Scientist: The target is a copper-binding protein from Pseudomonadota, possibly just one domain of it: MQRREMIAAGLALLIAIPAAHAQTRTSSVSGVVVKIDPSLAKITLKHGEIPNLHMEAMTMVFAVRDGAMLNGLKAGDKVRFEAEEINGAKTVTEIRSAR

The starting design is a minibinder: SPFISPETIEKLKKLEKEIEKAIETGNLSPEVVKKLQKEVEDLLKEDPDVKKFLKKILSKLGNKFADNEEANDLIFKLYSVIKKHDQ

In silico complex, binder last:
């Protein structure tokens, strides 16, 4: 009885390194594309909180690591993205359509 | 929300106006940016409860000047002071 329930709980414990994804230094953030400037490799995002940058939800212009990352995105698109400080600039490092 | 002193509230209001004026006048030289960063850092050292209010001020200004890349860069650099203070 108790041992069998513990074994089922024990299997849950053995599943146990979801902490690896929870401990990433970057956060996946929801946003909406406001505008895109592919020639300058810039994107304006209305975004949720960005915990790894200590930023509140707001609308800001971000650099992108590579202008090709913006291919297929347009104003109004819902996205998920990650951002970091690179060379003193807030930079989108991952971005994808959320639909 | 945390209580902060009236003196600290006044310092926060002055800082907000100073940042806003620097953006509006385009006076965003590296020297001005460093001065503003120092002011943020000094407020955080003086009263750590100001962090939440600073983030709200910066969010408000970021939204007001969302189309201004120099303003965005300043706002981000001021958030970076808060990030370093938390480390």
């Amino acid at each position: 009885m108790q041992r069998r329930e513990m074994i089922a709980a024990g299997l849950a414990l053995l599943i146990a390194i979801p902490a690896a994804h929870a401990q990433t230094r970057t956060s996946s953030v929801s946003g909406v594309v406001v505008k895109i400037d592919p020639s300058l490799a810039k994107i304006t995002l209305k975004h949720g909180e960005i915990p790894n940058l200590h930023m509140e939800a707001m609308t800001m212009v971000f650099a992108v690591r590579d202008g090709a990352m913006l291919n297929g995105l347009k104003a109004g698109d819902k996205v998920r993205f990650e951002a970091e400080e690179i060379n003193g600039a807030k930079t989108v490092t991952e971005i994808r359509s959320a639909r | 929300s945390p209580f902060i002193s009236p003196e600290t509230i006044e310092k926060l209001k002055k800082l907000e106006k100073e940042i806003e004026k620097a953006i509006e006048t385009g006076n965003l030289s590296p020297e001005v940016v460093k001065k503003l960063q120092k002011e943020v850092e000094d407020l955080l050292k003086e009263d750590p409860d100001v962090k939440k209010f600073l983030k709200k001020i910066l969010s408000k200004l970021g939204n007001k000047f969302a189309d201004n890349e120099e303003a965005n860069d300043l706002i981000f650099k001021l958030y970076s002071v808060i990030k370093k203070h938390d480390q």

How does it sit?

Colleague: All structures and outcomes here are computed, not measured. The binder uses its third and fourth helices and the loop between them. Its I75, F76 and Y79 cover a largely hydrophobic target patch including L53, M55, M58 and M60. Its N63 and N72 hydrogen-bond to the target backbone, and its E69 forms a salt bridge with target K42.

Scientist: Is a candidate with Y to T at position 79 predicted to bind better than the parent sequence?

Colleague: No, more poorly. Y79, on the fourth helix, lies against target H54, M55 and M58. Threonine keeps H54 and M55 but loses M58, probably for lack of reach.

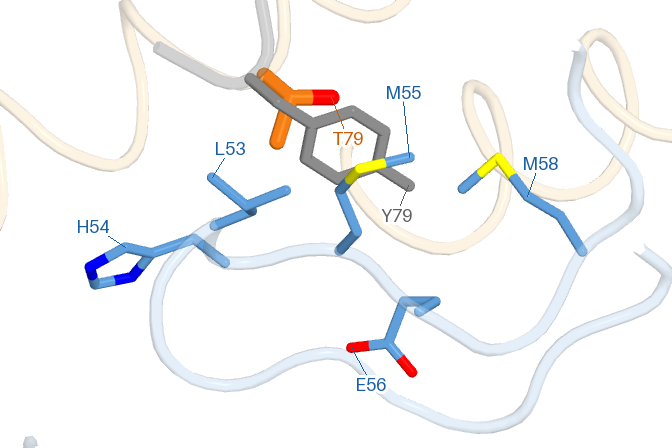
Y to T at binder position 79 near target H54, M55 and M58, with the old side chain gray, the new orange and target residues blue. These views use one predicted model apiece and draw its polar contacts as dashes; the description keeps to bonds found in a majority of the models.

Scientist: E to D at position 69 with Y to N at position 79: gain, loss or wash?

Colleague: A large predicted loss, with no reliable pose. Aspartate shortens the acid that reaches target K42, and asparagine replaces the ring covering the methionines. Either could matter.

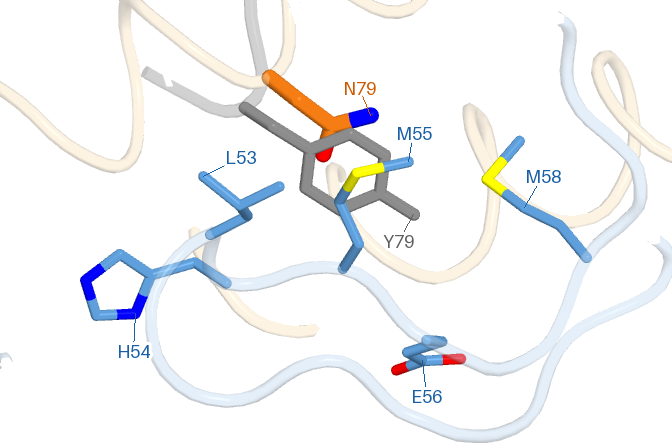
Y to N at position 79, near target H54, M55 and M58.

Scientist: What follows from N to S at position 72 with F to L at position 76?

Colleague: Predicted binding becomes much weaker, and the placement is uncertain. N72 bonds to the backbone of target V61, while F76 nestles among target L53, M55, E85, A89 and K90. The smaller replacements may fall short of those partners.

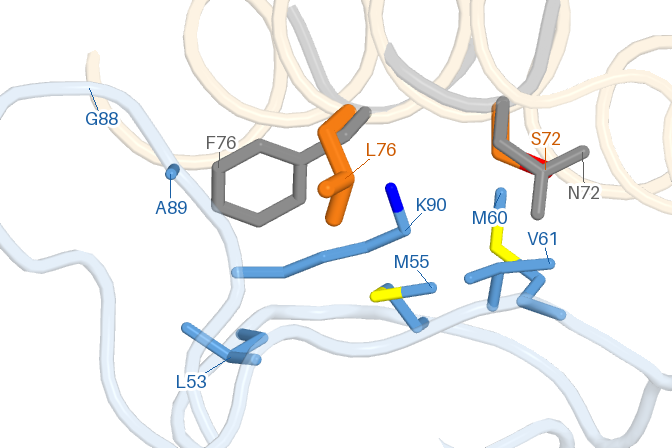
N to S at position 72 and F to L at position 76, overlaid on the parent pose near target M55, V61 and K90.

Scientist: How do I to V at position 75 and F to M at position 76 alter recognition?

Colleague: It is predicted to worsen sharply, leaving no dependable pose. I75 rests on target M60; valine is shorter, and methionine lacks the flat face of F76. Both remain hydrophobic, so size and shape probably count too.

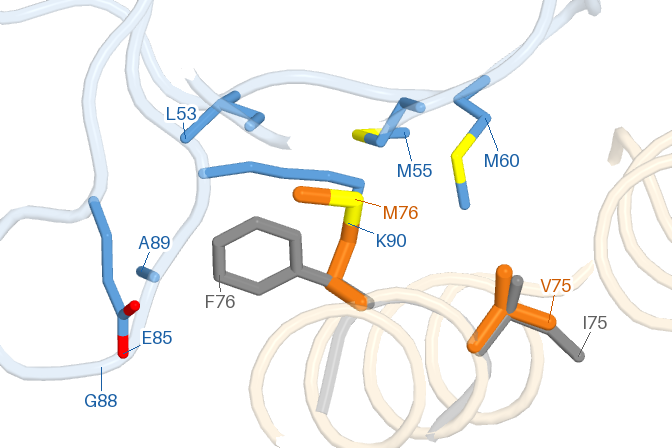
I to V at position 75 and F to M at position 76, overlaid on the parent pose near target M55, M60 and K90.

Scientist: Do K to R at position 55 and N to H at position 63 push affinity up or down?

Colleague: Down, in the prediction, with the pose unresolved. On the third helix, K55 lies along target H54 and E56, and N63 bonds to the backbone of target T59. Arginine keeps the charge, while histidine may miss that bond, but their effects can't be separated.

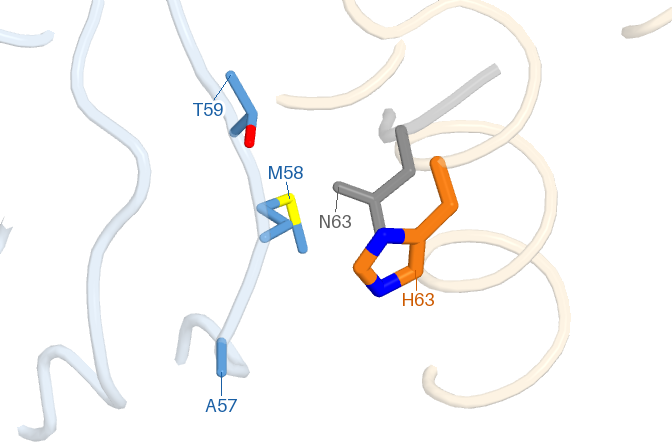
N to H at position 63, near target M58 and T59.

Scientist: Would E to F at position 69 with S to Y at position 80 help or hurt?

Colleague: They are predicted to hurt. Phenylalanine cannot form the bridge to target K42, and tyrosine adds bulk where S80 only grazes target E85. Without a trustworthy pose, the cause stays open.

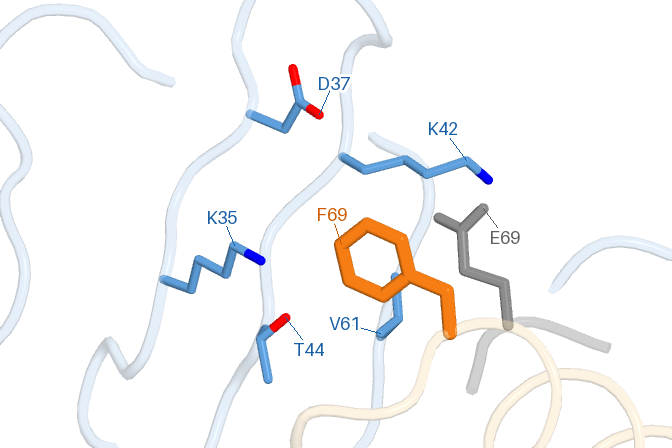
E to F at position 69, near target K42 and V61.

Scientist: Does D to N at position 73 make a better binder?

Colleague: No, they're predicted to be on par. D73 just brushes target K90, and asparagine hydrogen-bonds to it. An exposed bond may offer little over bonding to water.

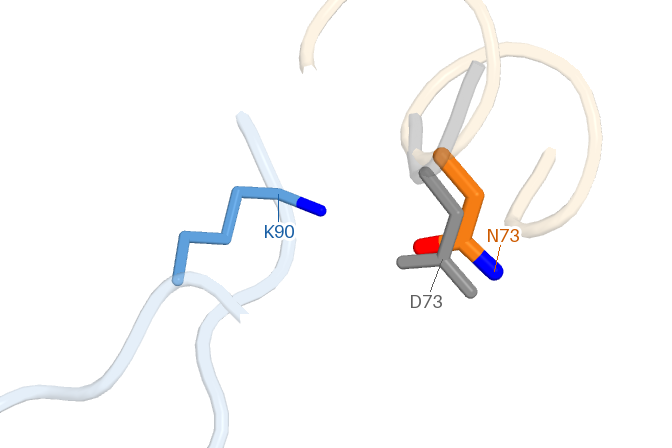
D to N at position 73, near target K90.

Scientist: And K to Q at position 83: gain, loss or wash?

Colleague: A predicted loss, with no settled pose. K83 leans on target H54. Glutamine is shorter and neutral, so either reach or charge could be missed.

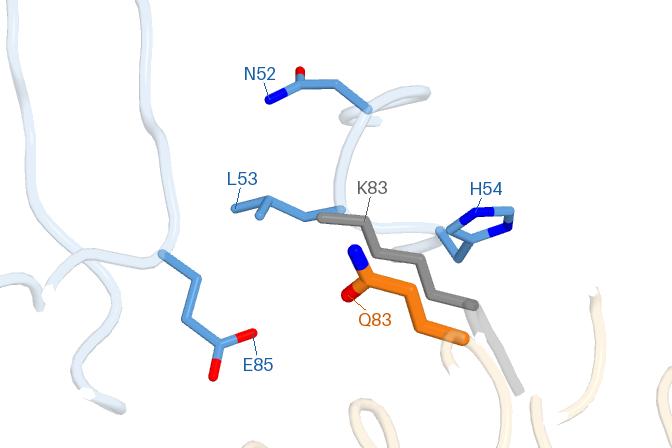
K to Q at position 83, near target L53, H54 and E85.

Scientist: What happens with E to L at position 18 and A to V at position 66?

Colleague: Predicted binding becomes stronger, and this candidate becomes the parent sequence. Position 18, on the first helix, has no lasting target contact either way. Loop residue 66 still touches target T59, perhaps more snugly as valine. Binder E69 stops packing against target K42 but keeps the bridge. The contacts don't show which edit helps.

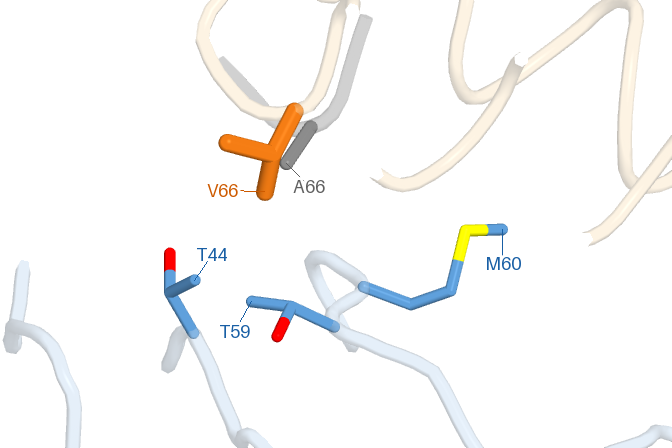
A to V at position 66, near target T44, T59 and M60.

Scientist: How does recognition respond to E to W at position 69 with F to Y at position 76?

Colleague: It worsens greatly in the model, and no pose is convincing. Tryptophan removes the bridge to target K42, and tyrosine adds a hydroxyl that may not fit among target M55, E85, A89 and K90.

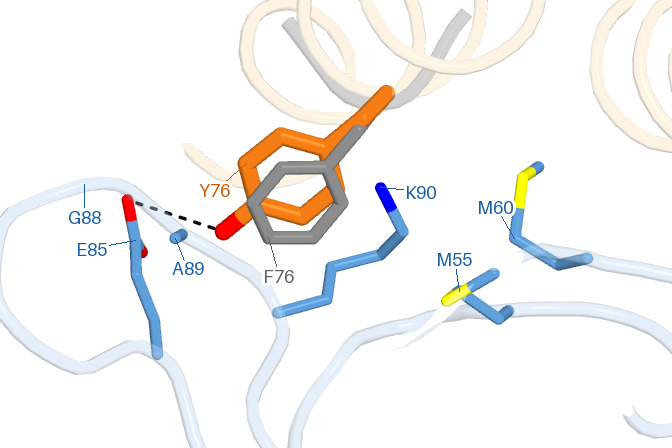
F to Y at position 76, near target M55, E85, A89 and K90.

Scientist: Which way does affinity go with L to I at position 58 and F to Q at position 76?

Colleague: Down, as predicted. Binder residue 58 loses its faint touch on target M58. Q76 gives up target M55, E85 and A89, meets M60, and bonds to the V61 and K90 backbone. Binder S80 gains hydrogen bonds, while S59 loses one and N72 leaves target M60. The new polar contacts seem a poor substitute for aromatic packing, though the edits come together.

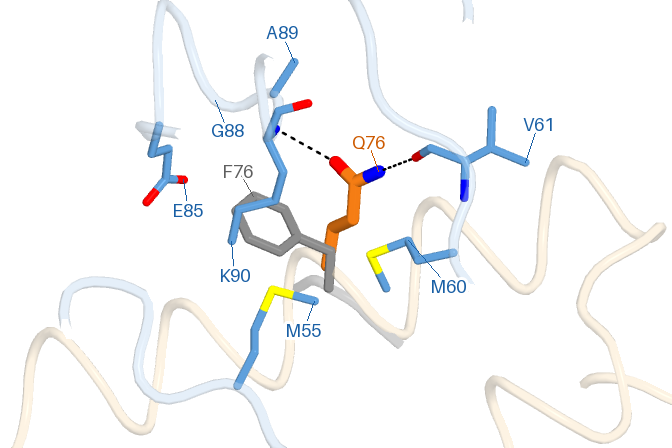
F to Q at position 76, near target M55, M60, V61 and K90.

Scientist: Would E to Y at position 69 help or hurt?

Colleague: Neither, the prediction says. Tyrosine gives up the salt bridge but lies against target L40, K42 and V61 and hydrogen-bonds to D37, which plausibly compensates. Binder S59 also trades its backbone bond for contact with target M58. The parent keeps E69.

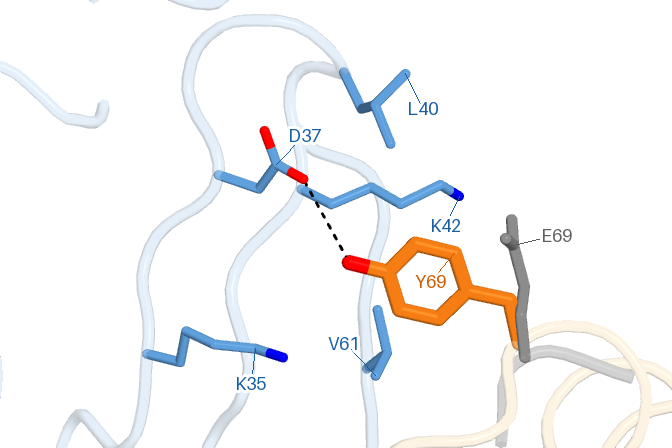
E to Y at position 69, near target D37, L40, K42 and V61.

Scientist: Is the candidate with S to A at position 59 a better binder?

Colleague: Yes, it's predicted to be, and it becomes the parent sequence. Alanine loses serine's bond to the backbone of target A57, keeps E56 and adds M58. A methyl group probably suits that methionine, and alanine also favors a helix.

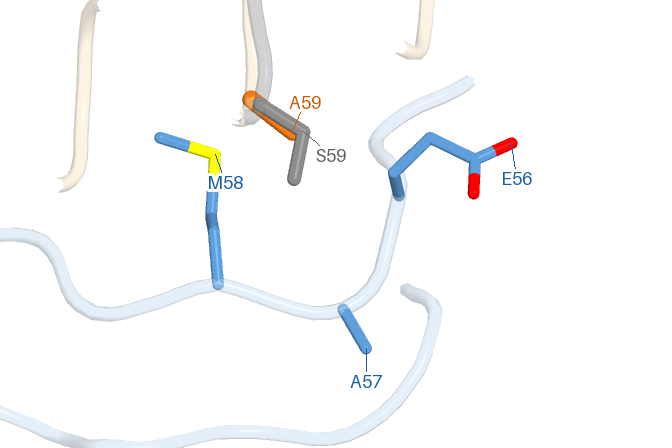
S to A at position 59, near target E56, A57 and M58.

Scientist: D to E at position 67: gain, loss or wash?

Colleague: A predicted wash, so D67 stays. Either acid in this loop bridges to target K35, whose flexibility probably accommodates both lengths.

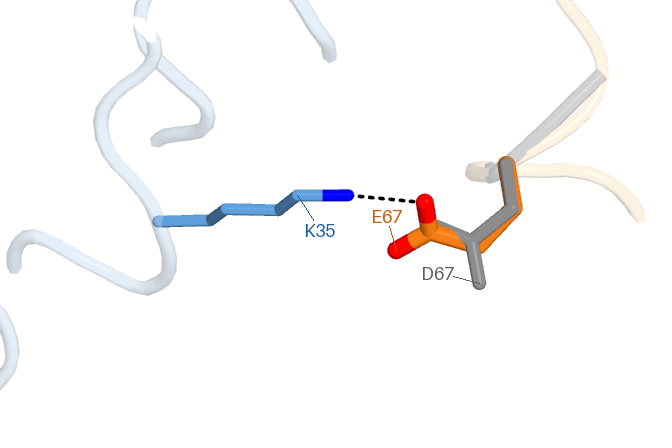
D to E at position 67, near target K35.

Scientist: What is the consequence of E to R at position 69 with D to L at position 86?

Colleague: Predicted binding becomes far weaker. Arginine puts a positive charge beside target K42, replacing attraction with likely repulsion. L86, near the fourth helix's end, still touches target H54 but loses aspartate's hydrogen bond. Both may contribute.

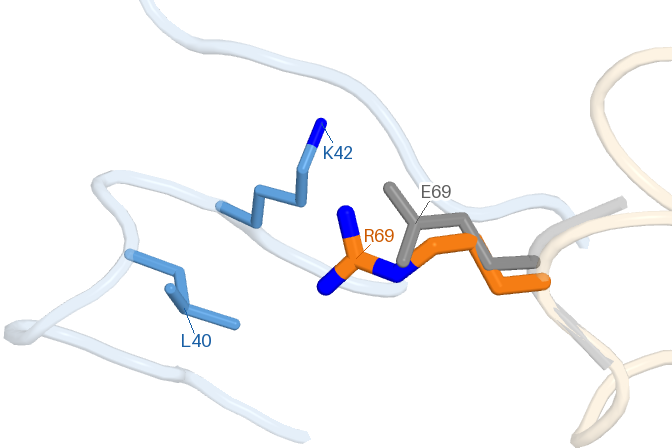
E to R at position 69, near target L40 and K42.

Scientist: How do K to Y at position 55 and Y to E at position 79 alter recognition?

Colleague: It is predicted to deteriorate badly, with no clear pose. The first edit removes a positive charge near target E56; the second brings an acid to target M55 and M58, where burying it would probably be costly.

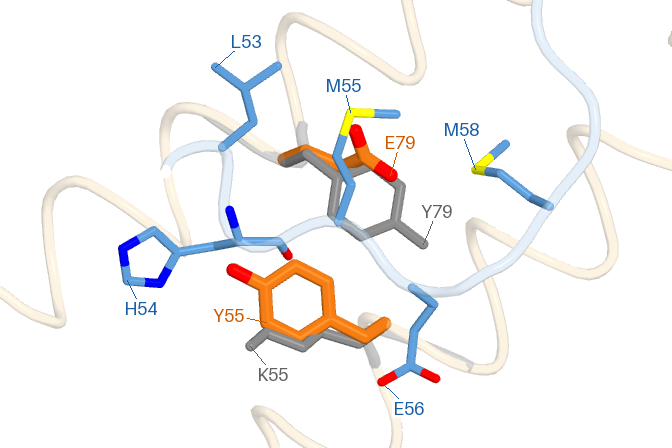
K to Y at position 55 and Y to E at position 79, overlaid on the parent pose near target H54, M55, E56 and M58.

Scientist: Does N to W at position 63 move affinity up or down?

Colleague: Far down, in the model, with no secure placement. Asparagine touches target M58 and bonds to the T59 backbone. Tryptophan is probably too bulky to do the same, consistent with the earlier histidine candidate.

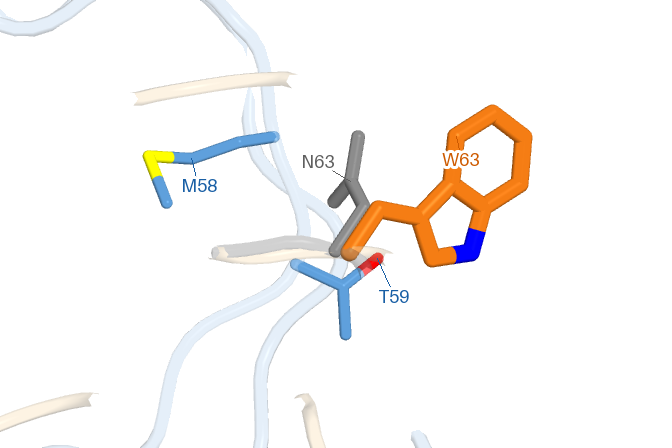
N to W at position 63, overlaid on the parent pose near target M58 and T59.

Scientist: Would E to K at position 70 with S to M at position 80 help or hurt?

Colleague: They are predicted to help, and both carry forward. Position 70 has no persistent target contact before or after. S80 hydrogen-bonds to target E85 in the parent, whereas methionine rests against E85 and L53. That may extend the hydrophobic cover, though neither edit is tested alone.

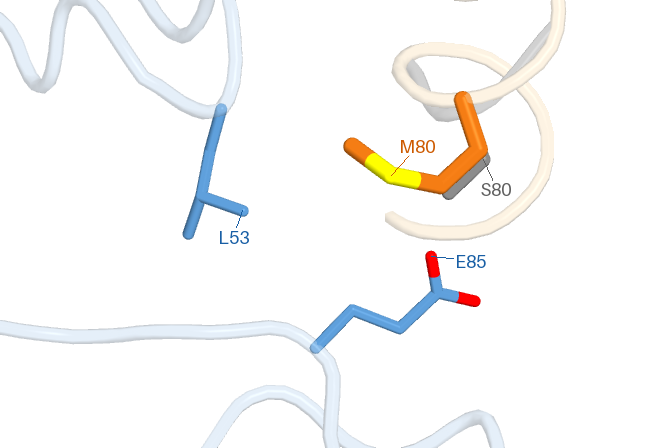
S to M at position 80, near target L53 and E85.

Scientist: Which design is best overall?

Colleague: That candidate, carrying L18, A59, V66, K70 and M80. It is predicted to bind far better than the start, with a confidently modelled interface: SPFISPETIEKLKKLEKLIEKAIETGNLSPEVVKKLQKEVEDLLKEDPDVKKFLKKILAKLGNKFVDNEKANDLIFKLYMVIKKHDQ

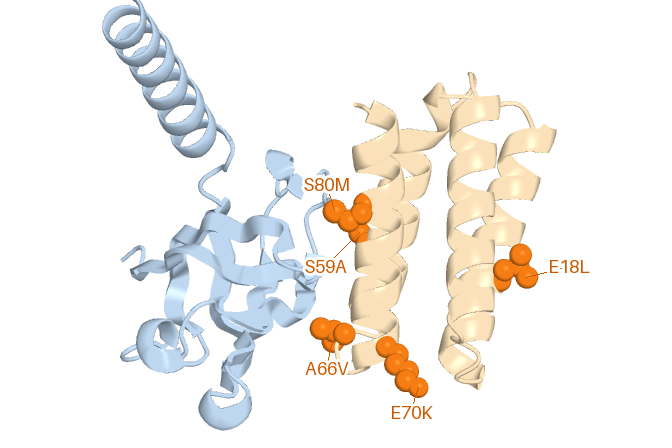
The final complex, with the target pale blue, the binder pale orange and side chains that differ from the start as orange spheres.

Scientist: So what does this target want?

Colleague: The predictions favor hydrophobic cover over target L53, M55, M58 and M60, supplied by binder F76, Y79 and I75 and extended by A59 and M80, with V66 against target T59. They favor compact amides at binder 63 and 72 for the target backbone, and K55, K83 and D86 around target H54. Binder acids at 67, 69 and 73 face target K35, K42 and K90, although tyrosine serves at 69 and asparagine at 73. They disfavor shrinking Y79, adding bulk at 63 and changing K83 to glutamine. Replacing F76 or putting a positive charge at 69 also looks costly, though that evidence comes only from paired edits.